# Side-chain changes in a minibinder for a Bosea IrrE N-terminal-like domain-containing protein

The target was an IrrE N-terminal-like domain-containing protein from Bosea.

Target sequence: MRHAFLTDEQIDARALAHRRGLGFRDDRAIDFAKLMARLKARYPNFTYERFADDSLGEAEAQWDSQAKRLLIADTIFEGADRGEGRALMAVAHAVGHALLGHEGTFNRSPSGSPAERFSPKLRSMEYQARRYAAAFLIPDTPAVRALDATGLSRRYHVSMSAAIVRHSELRSGENASVSPSRPGGIAG

Starting minibinder: MLEELREIYEDLLKEFIELQKEFKKFMKNGKNDPEERRYYIAELKNYQRQLQIVKKLIEEEKEEEQ

This is the structural model for those sequences.
Amino acid sequence: MRHAFLTDEQIDARALAHRRGLGFRDDRAIDFAKLMARLKARYPNFTYERFADDSLGEAEAQWDSQAKRLLIADTIFEGADRGEGRALMAVAHAVGHALLGHEGTFNRSPSGSPAERFSPKLRSMEYQARRYAAAFLIPDTPAVRALDATGLSRRYHVSMSAAIVRHSELRSGENASVSPSRPGGIAG
Amino acid sequence: MLEELREIYEDLLKEFIELQKEFKKFMKNGKNDPEERRYYIAELKNYQRQLQIVKKLIEEEKEEEQ
């Protein structure tokens, strides 16, 4: 899959299809260990590795499309393995770059960067990955649309911050145009 | 829950204010890319919507605690 303009609806649909293709139920939170194992099983060249915190600056996770390699900071790996929603969101963001076919090296950092440093293409890819991650963890289904943010957080084991963002996305309906990628919205 | 929601509100508000400052700088730097302008406007609206959602949750939590 190549980078292309995607509507919000298209991003959500791809996230749901990939979630289901990896064997995850619509009504359950994503388990980190199962996600990693199923990605390795589904995509033969996919690899993931841990790295020491701060060895890549402030990065929490990285996707390298050339190497087909996902790097996960030690604290993020341990948090995701314990079921911490914020940690899993950081992983899902990097997985979004991978499964959307974004070419390049993409770091996920908690502080983000000013929007003026991003080219229009990079902003679009970051927007897509961020929305993808939320949609992958919290799928767009009729049952999910009936939940408020508290219900989403409880059902899908995501932070309240991430649940609020996703609830807002599901309530606003589809935005007709996809904005260029945005730096550092709500960190998930 | 109420303490967590208040922290989320404060974080969203800080990010919203920072984005407003970035938007003002963007507007002052002359005629800028229409895609960038649309980005800022969409993001500011997203923050406003999220702040309203959190404010409602805070109000509901206060009523629940009586």

All structures and binding outcomes described here were predicted by computer, and none was measured.

## Helix 1 and the patch around the target's M160 and I164

The first mutant, L12Y, replaced a leucine in the binder's helix 1 that had no lasting contact with the target. Predicted binding was reduced relative to the template, meaning the best design so far, here the starting sequence. The mutant could not be placed reliably on the target. No lost contact explained this, although a bulky ring may have disturbed packing between the binder's helices.

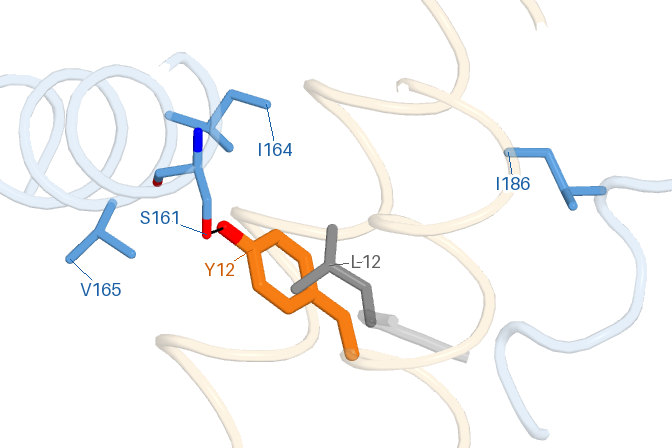
L12Y near the target's S161, I164 and V165, with the old side chain in gray, the new one in orange and target residues in blue. The close-ups each come from a single predicted structure, whose polar contacts are dashed; the text counts only contacts that most of the models share.

In E22L/D33N/L57Q, only L57, in helix 2, had been in steady contact, resting against the target's I164. Carrying these changes, the binder was predicted to bind far less well than the template, and its position was uncertain. A polar amide would be a poor partner for isoleucine, making L57Q the likeliest cause, though it was not tested alone.

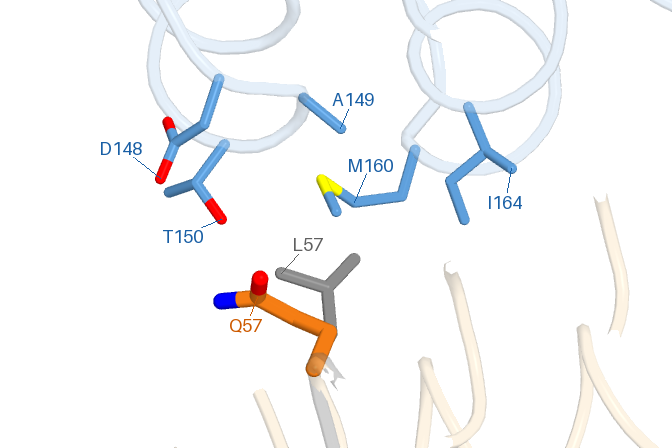
L57Q overlaid on the template's pose, near the target's T150, M160 and I164.

M1Y/E4Q/A42L altered M1, which grazed the target's M160, E4, which lay against the same methionine, and A42, which had no regular partner. With these changes, computed binding came out much weaker than for the template. No dependable arrangement emerged. Crowding near M160 or loss of the glutamate's charge could have contributed, but the effects were inseparable.

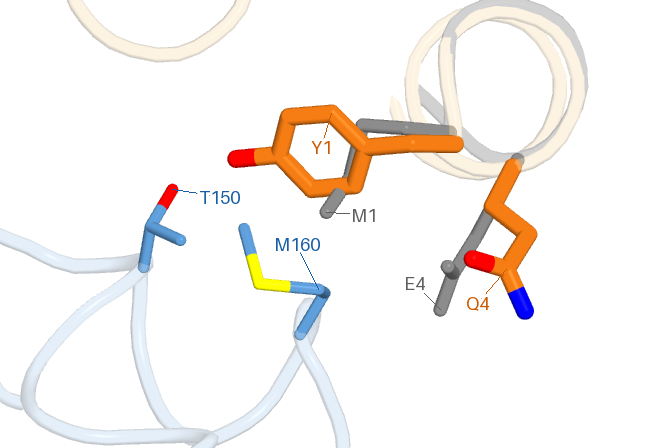
M1Y and E4Q overlaid on the template's pose, beside the target's T150 and M160.

E4F changed only the helix 1 glutamate lying against the target's M160. It rendered the binder far less potent in predicted binding, with no well-defined complex. Aromatic rings often pair well with methionine, so the site may have lacked room for one, or the binder may have needed the negative charge near the start of its helix.

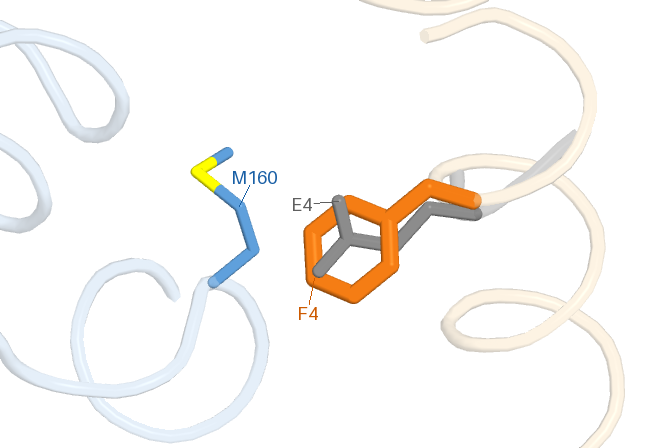
E4F overlaid on the template's pose, beside the target's M160.

## Helix 2 and its contacts with the target's R182 and I164

Y39L/N46G/E65L lay entirely in helix 2, where Y39 leaned on the target's R182 while N46 and E65 made no consistent contact. Binding after these changes was predicted to be reduced, and the binding position was unresolved. Leucine lacks the flat face that tyrosine offers arginine, and glycine tends to destabilize helices, so either could have been responsible.

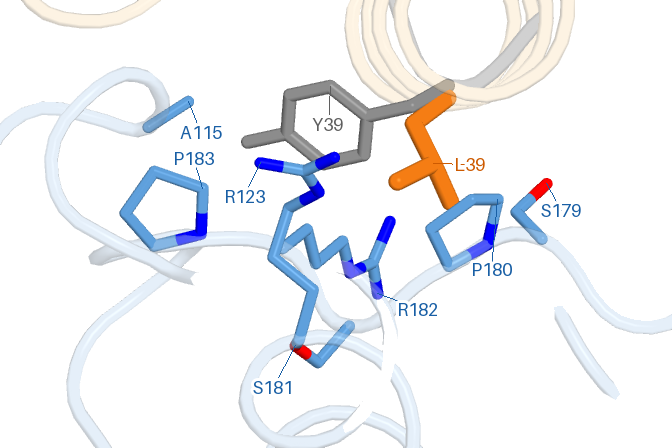
Y39L overlaid on the template's pose, near the target's R123, P180 and R182.

A42P put proline in place of a helix 2 alanine with no stable target contact. Carrying it, the binder was essentially unchanged in predicted binding, and the template was retained. P42 found no partner either, but the binder shifted and its E43 formed a salt bridge with the target's R130. That gain may have been offset by the strain proline places on a helix.

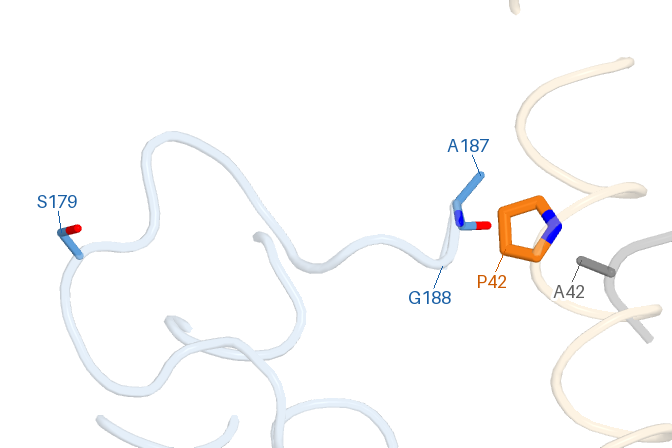
A42P near the target's S179, A187 and G188.

Y39D/L57R introduced charges at the residues that had rested on the target's R182 and I164, respectively. With this pair, modelled binding came out much weaker than for the template, and no trustworthy placement was found. Aspartate could in principle pair with R182, but arginine at position 57 would bring a charge against a hydrocarbon surface, which is usually costly.

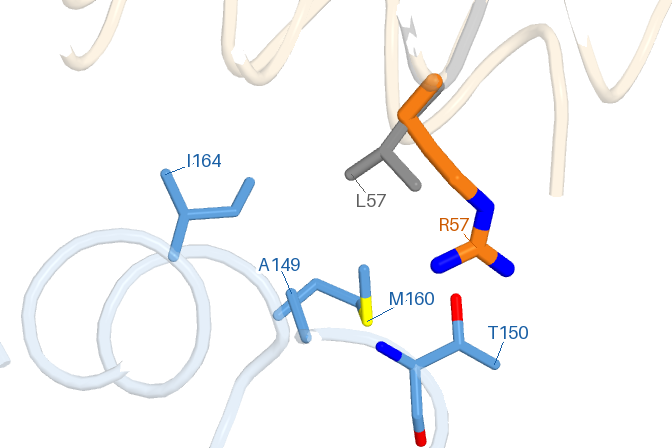
L57R overlaid on the template's pose, near the target's T150, M160 and I164.

Y39D was then examined alone, again replacing the ring that met the target's R182. It rendered the binder less potent in predicted binding and left its position undetermined. An opposite charge apparently could not substitute for tyrosine's broad surface. The loss was smaller than with Y39D/L57R, suggesting that L57R had done additional harm.

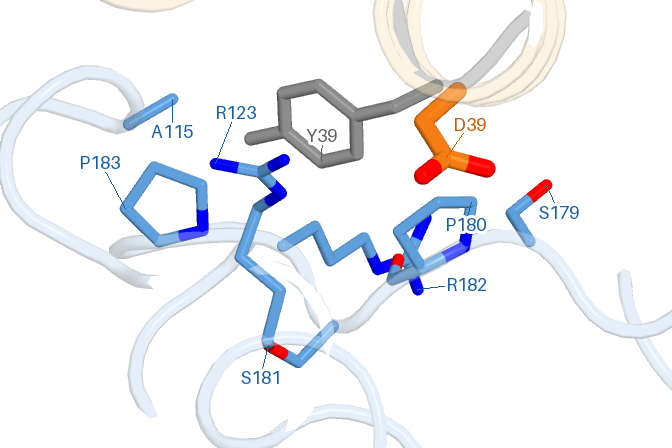
Y39D overlaid on the template's pose, near the target's R123, S181 and R182.

Y39V/L57F changed the same partners of the target's R182 and I164 while keeping both hydrophobic. Binding after these changes was predicted to be greatly reduced, without a credible complex. Valine is short and poorly suited to helices, while phenylalanine may have been too large beside I164. Hydrophobicity alone seemed insufficient at one or both sites.

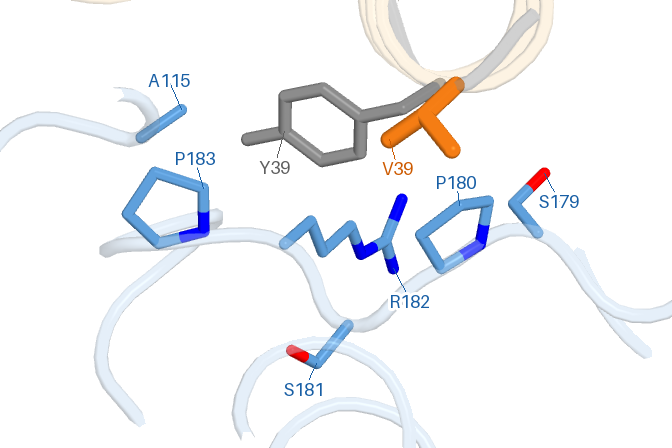
Y39V overlaid on the template's pose, near the target's P180, R182 and P183.

M1Y/E15I/L57F combined changes to M1, at the edge of the target's M160, to E15, which had no steady partner, and to L57, against the target's I164. Carrying them, the binder was severely impaired in computed binding and could not be positioned with confidence. Every mutant replacing L57 had lost heavily, consistent with a close fit for leucine, although each also carried other changes.

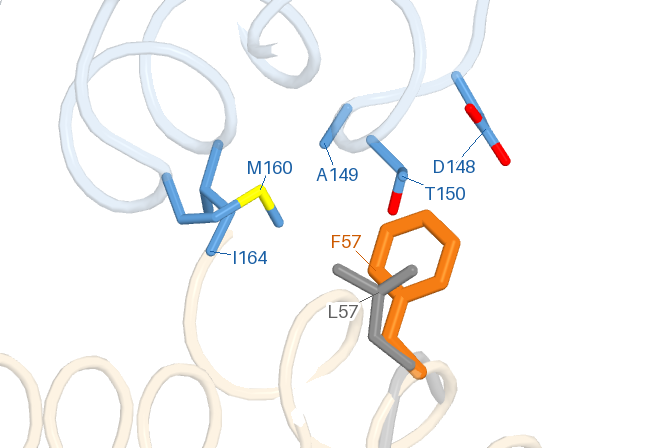
L57F overlaid on the template's pose, near the target's A149, M160 and I164.

In M1Q/E22D/Y39F, M1 had brushed the target's M160, E22 had lacked a regular contact and Y39 had lain on the target's R182. With these changes, predicted binding came out about equal to the template's, and they were not kept. The binder moved, F39 lightly touched the target's Y127, and E4 left M160. Neither Q1 nor D22 engaged the target. Retaining a ring at position 39 may have helped, and its hydroxyl appeared dispensable.

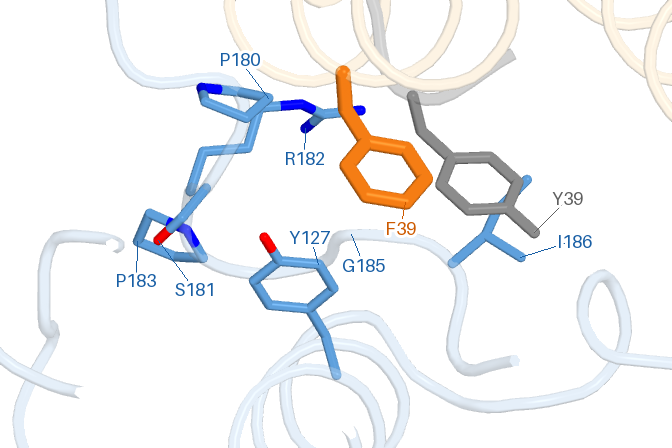
Y39F near the target's Y127, R182 and P183.

Y39L/Q50F replaced the tyrosine on the target's R182 and a helix 2 glutamine resting on the target's I164 and V165. The pair rendered the binder much less potent in modelled binding, and no reliable orientation emerged. Although Q50's partners were hydrophobic, a rigid ring may not have fitted where a slender, flexible chain had. The accompanying Y39L prevented a firm attribution.

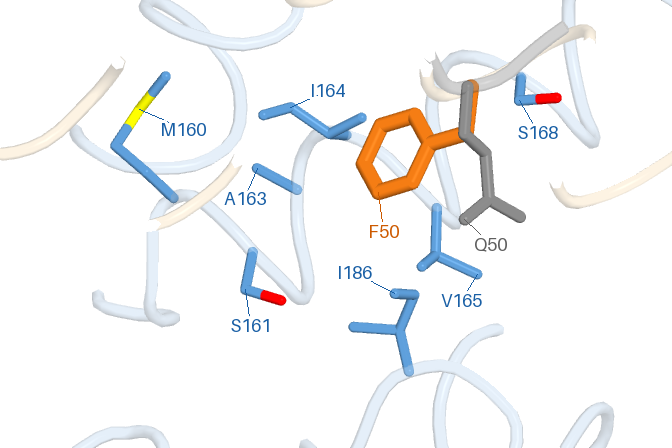
Q50F overlaid on the template's pose, near the target's I164, V165 and S168.

## The middle and far end of helix 2

A42K placed a long, positively charged side chain where alanine had made no lasting contact. Binding after this change was predicted to be improved, and the mutant became the template. In a shifted pose, K42 formed a salt bridge with the target's D8 and both hydrogen-bonded to and lay against the target's Y127. The binder's E43 also paired with the target's R130. Because that pairing had appeared with A42P without benefit, lysine's own contacts were the likelier source of the gain.

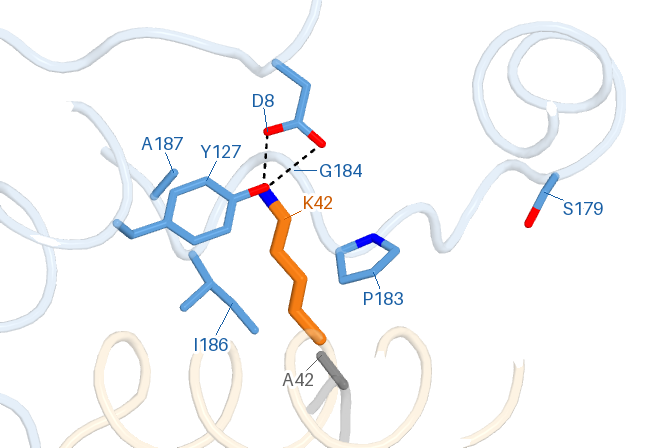
A42K with the target's D8, Y127 and P183.

I53V shortened a side chain nestled against the target's I164, H167 and S168. Carrying it, the binder was strongly impaired in predicted binding relative to the A42K template, and its placement became uncertain. Valine keeps isoleucine's branching and hydrophobicity but has one carbon fewer, so the fit here probably depended on isoleucine's full reach.

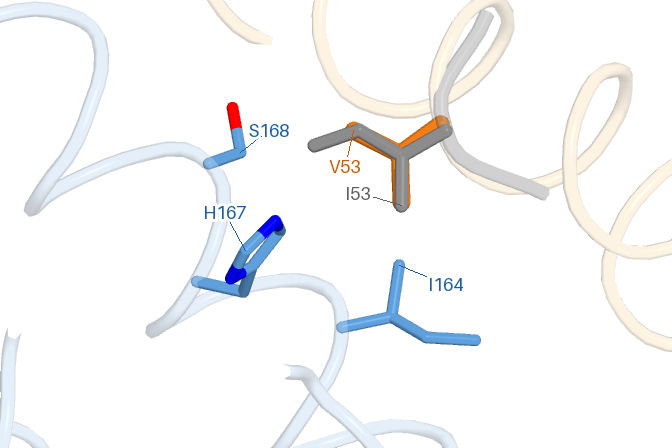
I53V beside the target's I164, H167 and S168.

K25E/F26Y/V54A changed two helix 1 residues without steady target contacts, together with V54, which lay on the target's I164. With these changes, computed binding came out stronger than for the template, and all three were carried forward. The pose shifted, A54 only grazed I164, and E25 and Y26 made no consistent contact. These contacts did not explain the gain. A smaller residue may have let the helix settle better, but no single change could be credited.

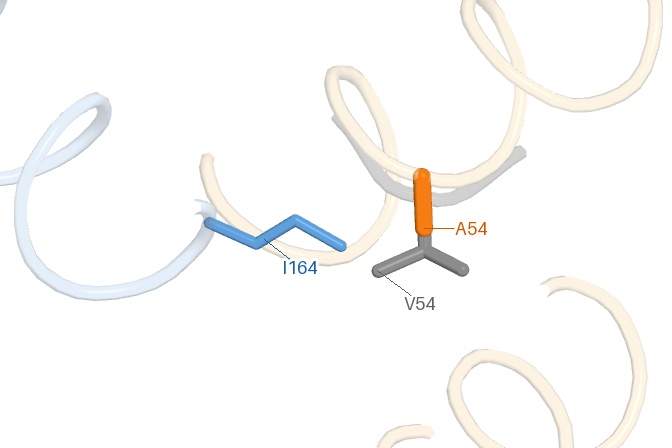
V54A beside the target's I164.

## The start of helix 2 and the target's R123

E36M/Y39L altered two residues that, in the template's current pose, both met the target's R123, E36 through a salt bridge and Y39 through side-chain packing. The pair rendered the binder more potent in predicted binding, and this mutant became the template. M36 spread over the target's S119, P120 and R123, while L39 lay against R123 and S124. As the binder shifted, its E22 came to rest on the target's R117 and formed salt bridges with R117 and R123, while K42 lost its hydrogen bond to Y127.

Nonpolar chains probably suited the proline and the hydrocarbon stem of R123, with E22 taking over the charge pairing. Y39L had earlier appeared in two mutants predicted to bind less well, so its value may have depended on the new pose or the accompanying changes.

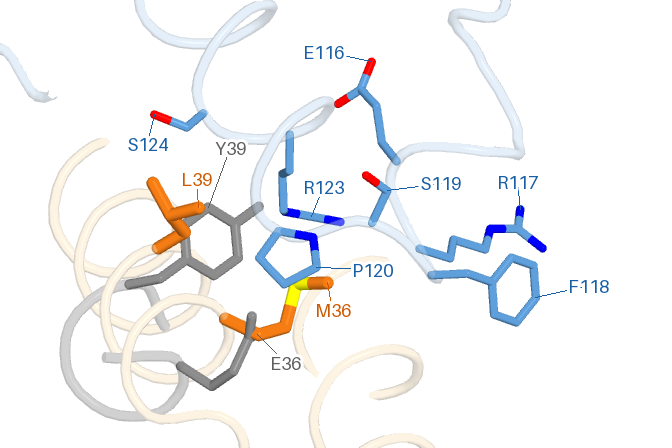
E36M and Y39L against the target's S119, P120, R123 and S124.

In N29S/Y40F/E60K, Y40 had rested on the target's R123, while N29 and E60 had no regular partners. Binding after these changes was predicted to be about unchanged, so the template stayed. F40 preserved the contact with R123, suggesting that the ring mattered more than the hydroxyl. S29 remained unengaged, K60 brushed the target's D148, and Y26 gained a contact with the target's F118. The binder's E4, E22 and E35 lost their packing against M160, R117 and P120, respectively, perhaps cancelling any benefit.

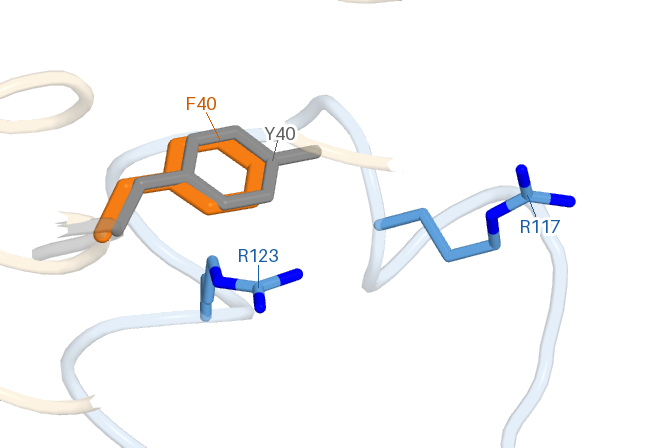
Y40F beside the target's R117 and R123.

## The interface as a whole

The best design was the E36M/Y39L mutant, which carried K25E/F26Y/E36M/Y39L/A42K/V54A relative to the start. Its modelled interface was well defined, and it was predicted to bind far better than the starting binder.

Final minibinder: MLEELREIYEDLLKEFIELQKEFKEYMKNGKNDPEMRRLYIKELKNYQRQLQIAKKLIEEEKEEEQ

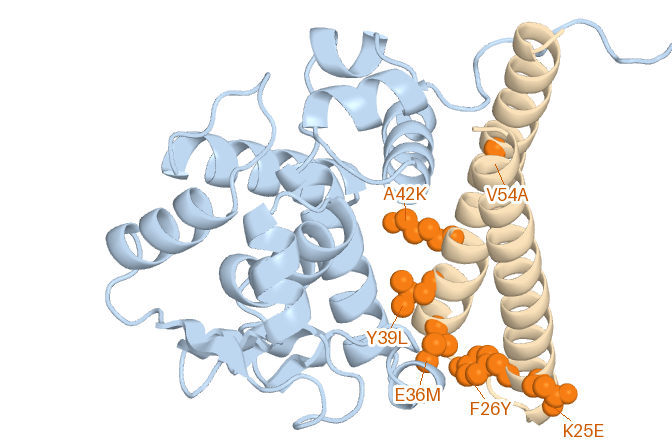
The final complex, with the target in pale blue, the binder in pale orange and side chains differing from the start as orange spheres.

The predictions favored a close, mostly aliphatic fit along the target's helix from M160 to S172. The binder's I8, I53 and L57 gathered around I164, flanked by E4 on M160, Q50 on V165 and R49 on S172. Isoleucine was preferred to valine at position 53, leucine appeared best left in place at 57, and alanine sufficed at 54.

Elsewhere, the predictions favored lysine at binder position 42, long enough to reach the target's D8 while lying along Y127. Around the target's P120 and R123, they favored the combination of M36 and L39, with an aromatic ring retained at position 40. The binder's D33 and E35 also rested on P120, and acidic residues complemented the target's arginines, E22 pairing with R117 and R123, and E43 with R123.

The predictions argued against shortening I53, placing phenylalanine at position 4 or tyrosine at 12 and, in the starting pose, placing aspartate at 39. Less certainly, since these changes never came alone, they also disfavored a ring at 50 and polar, charged or aromatic residues at 57.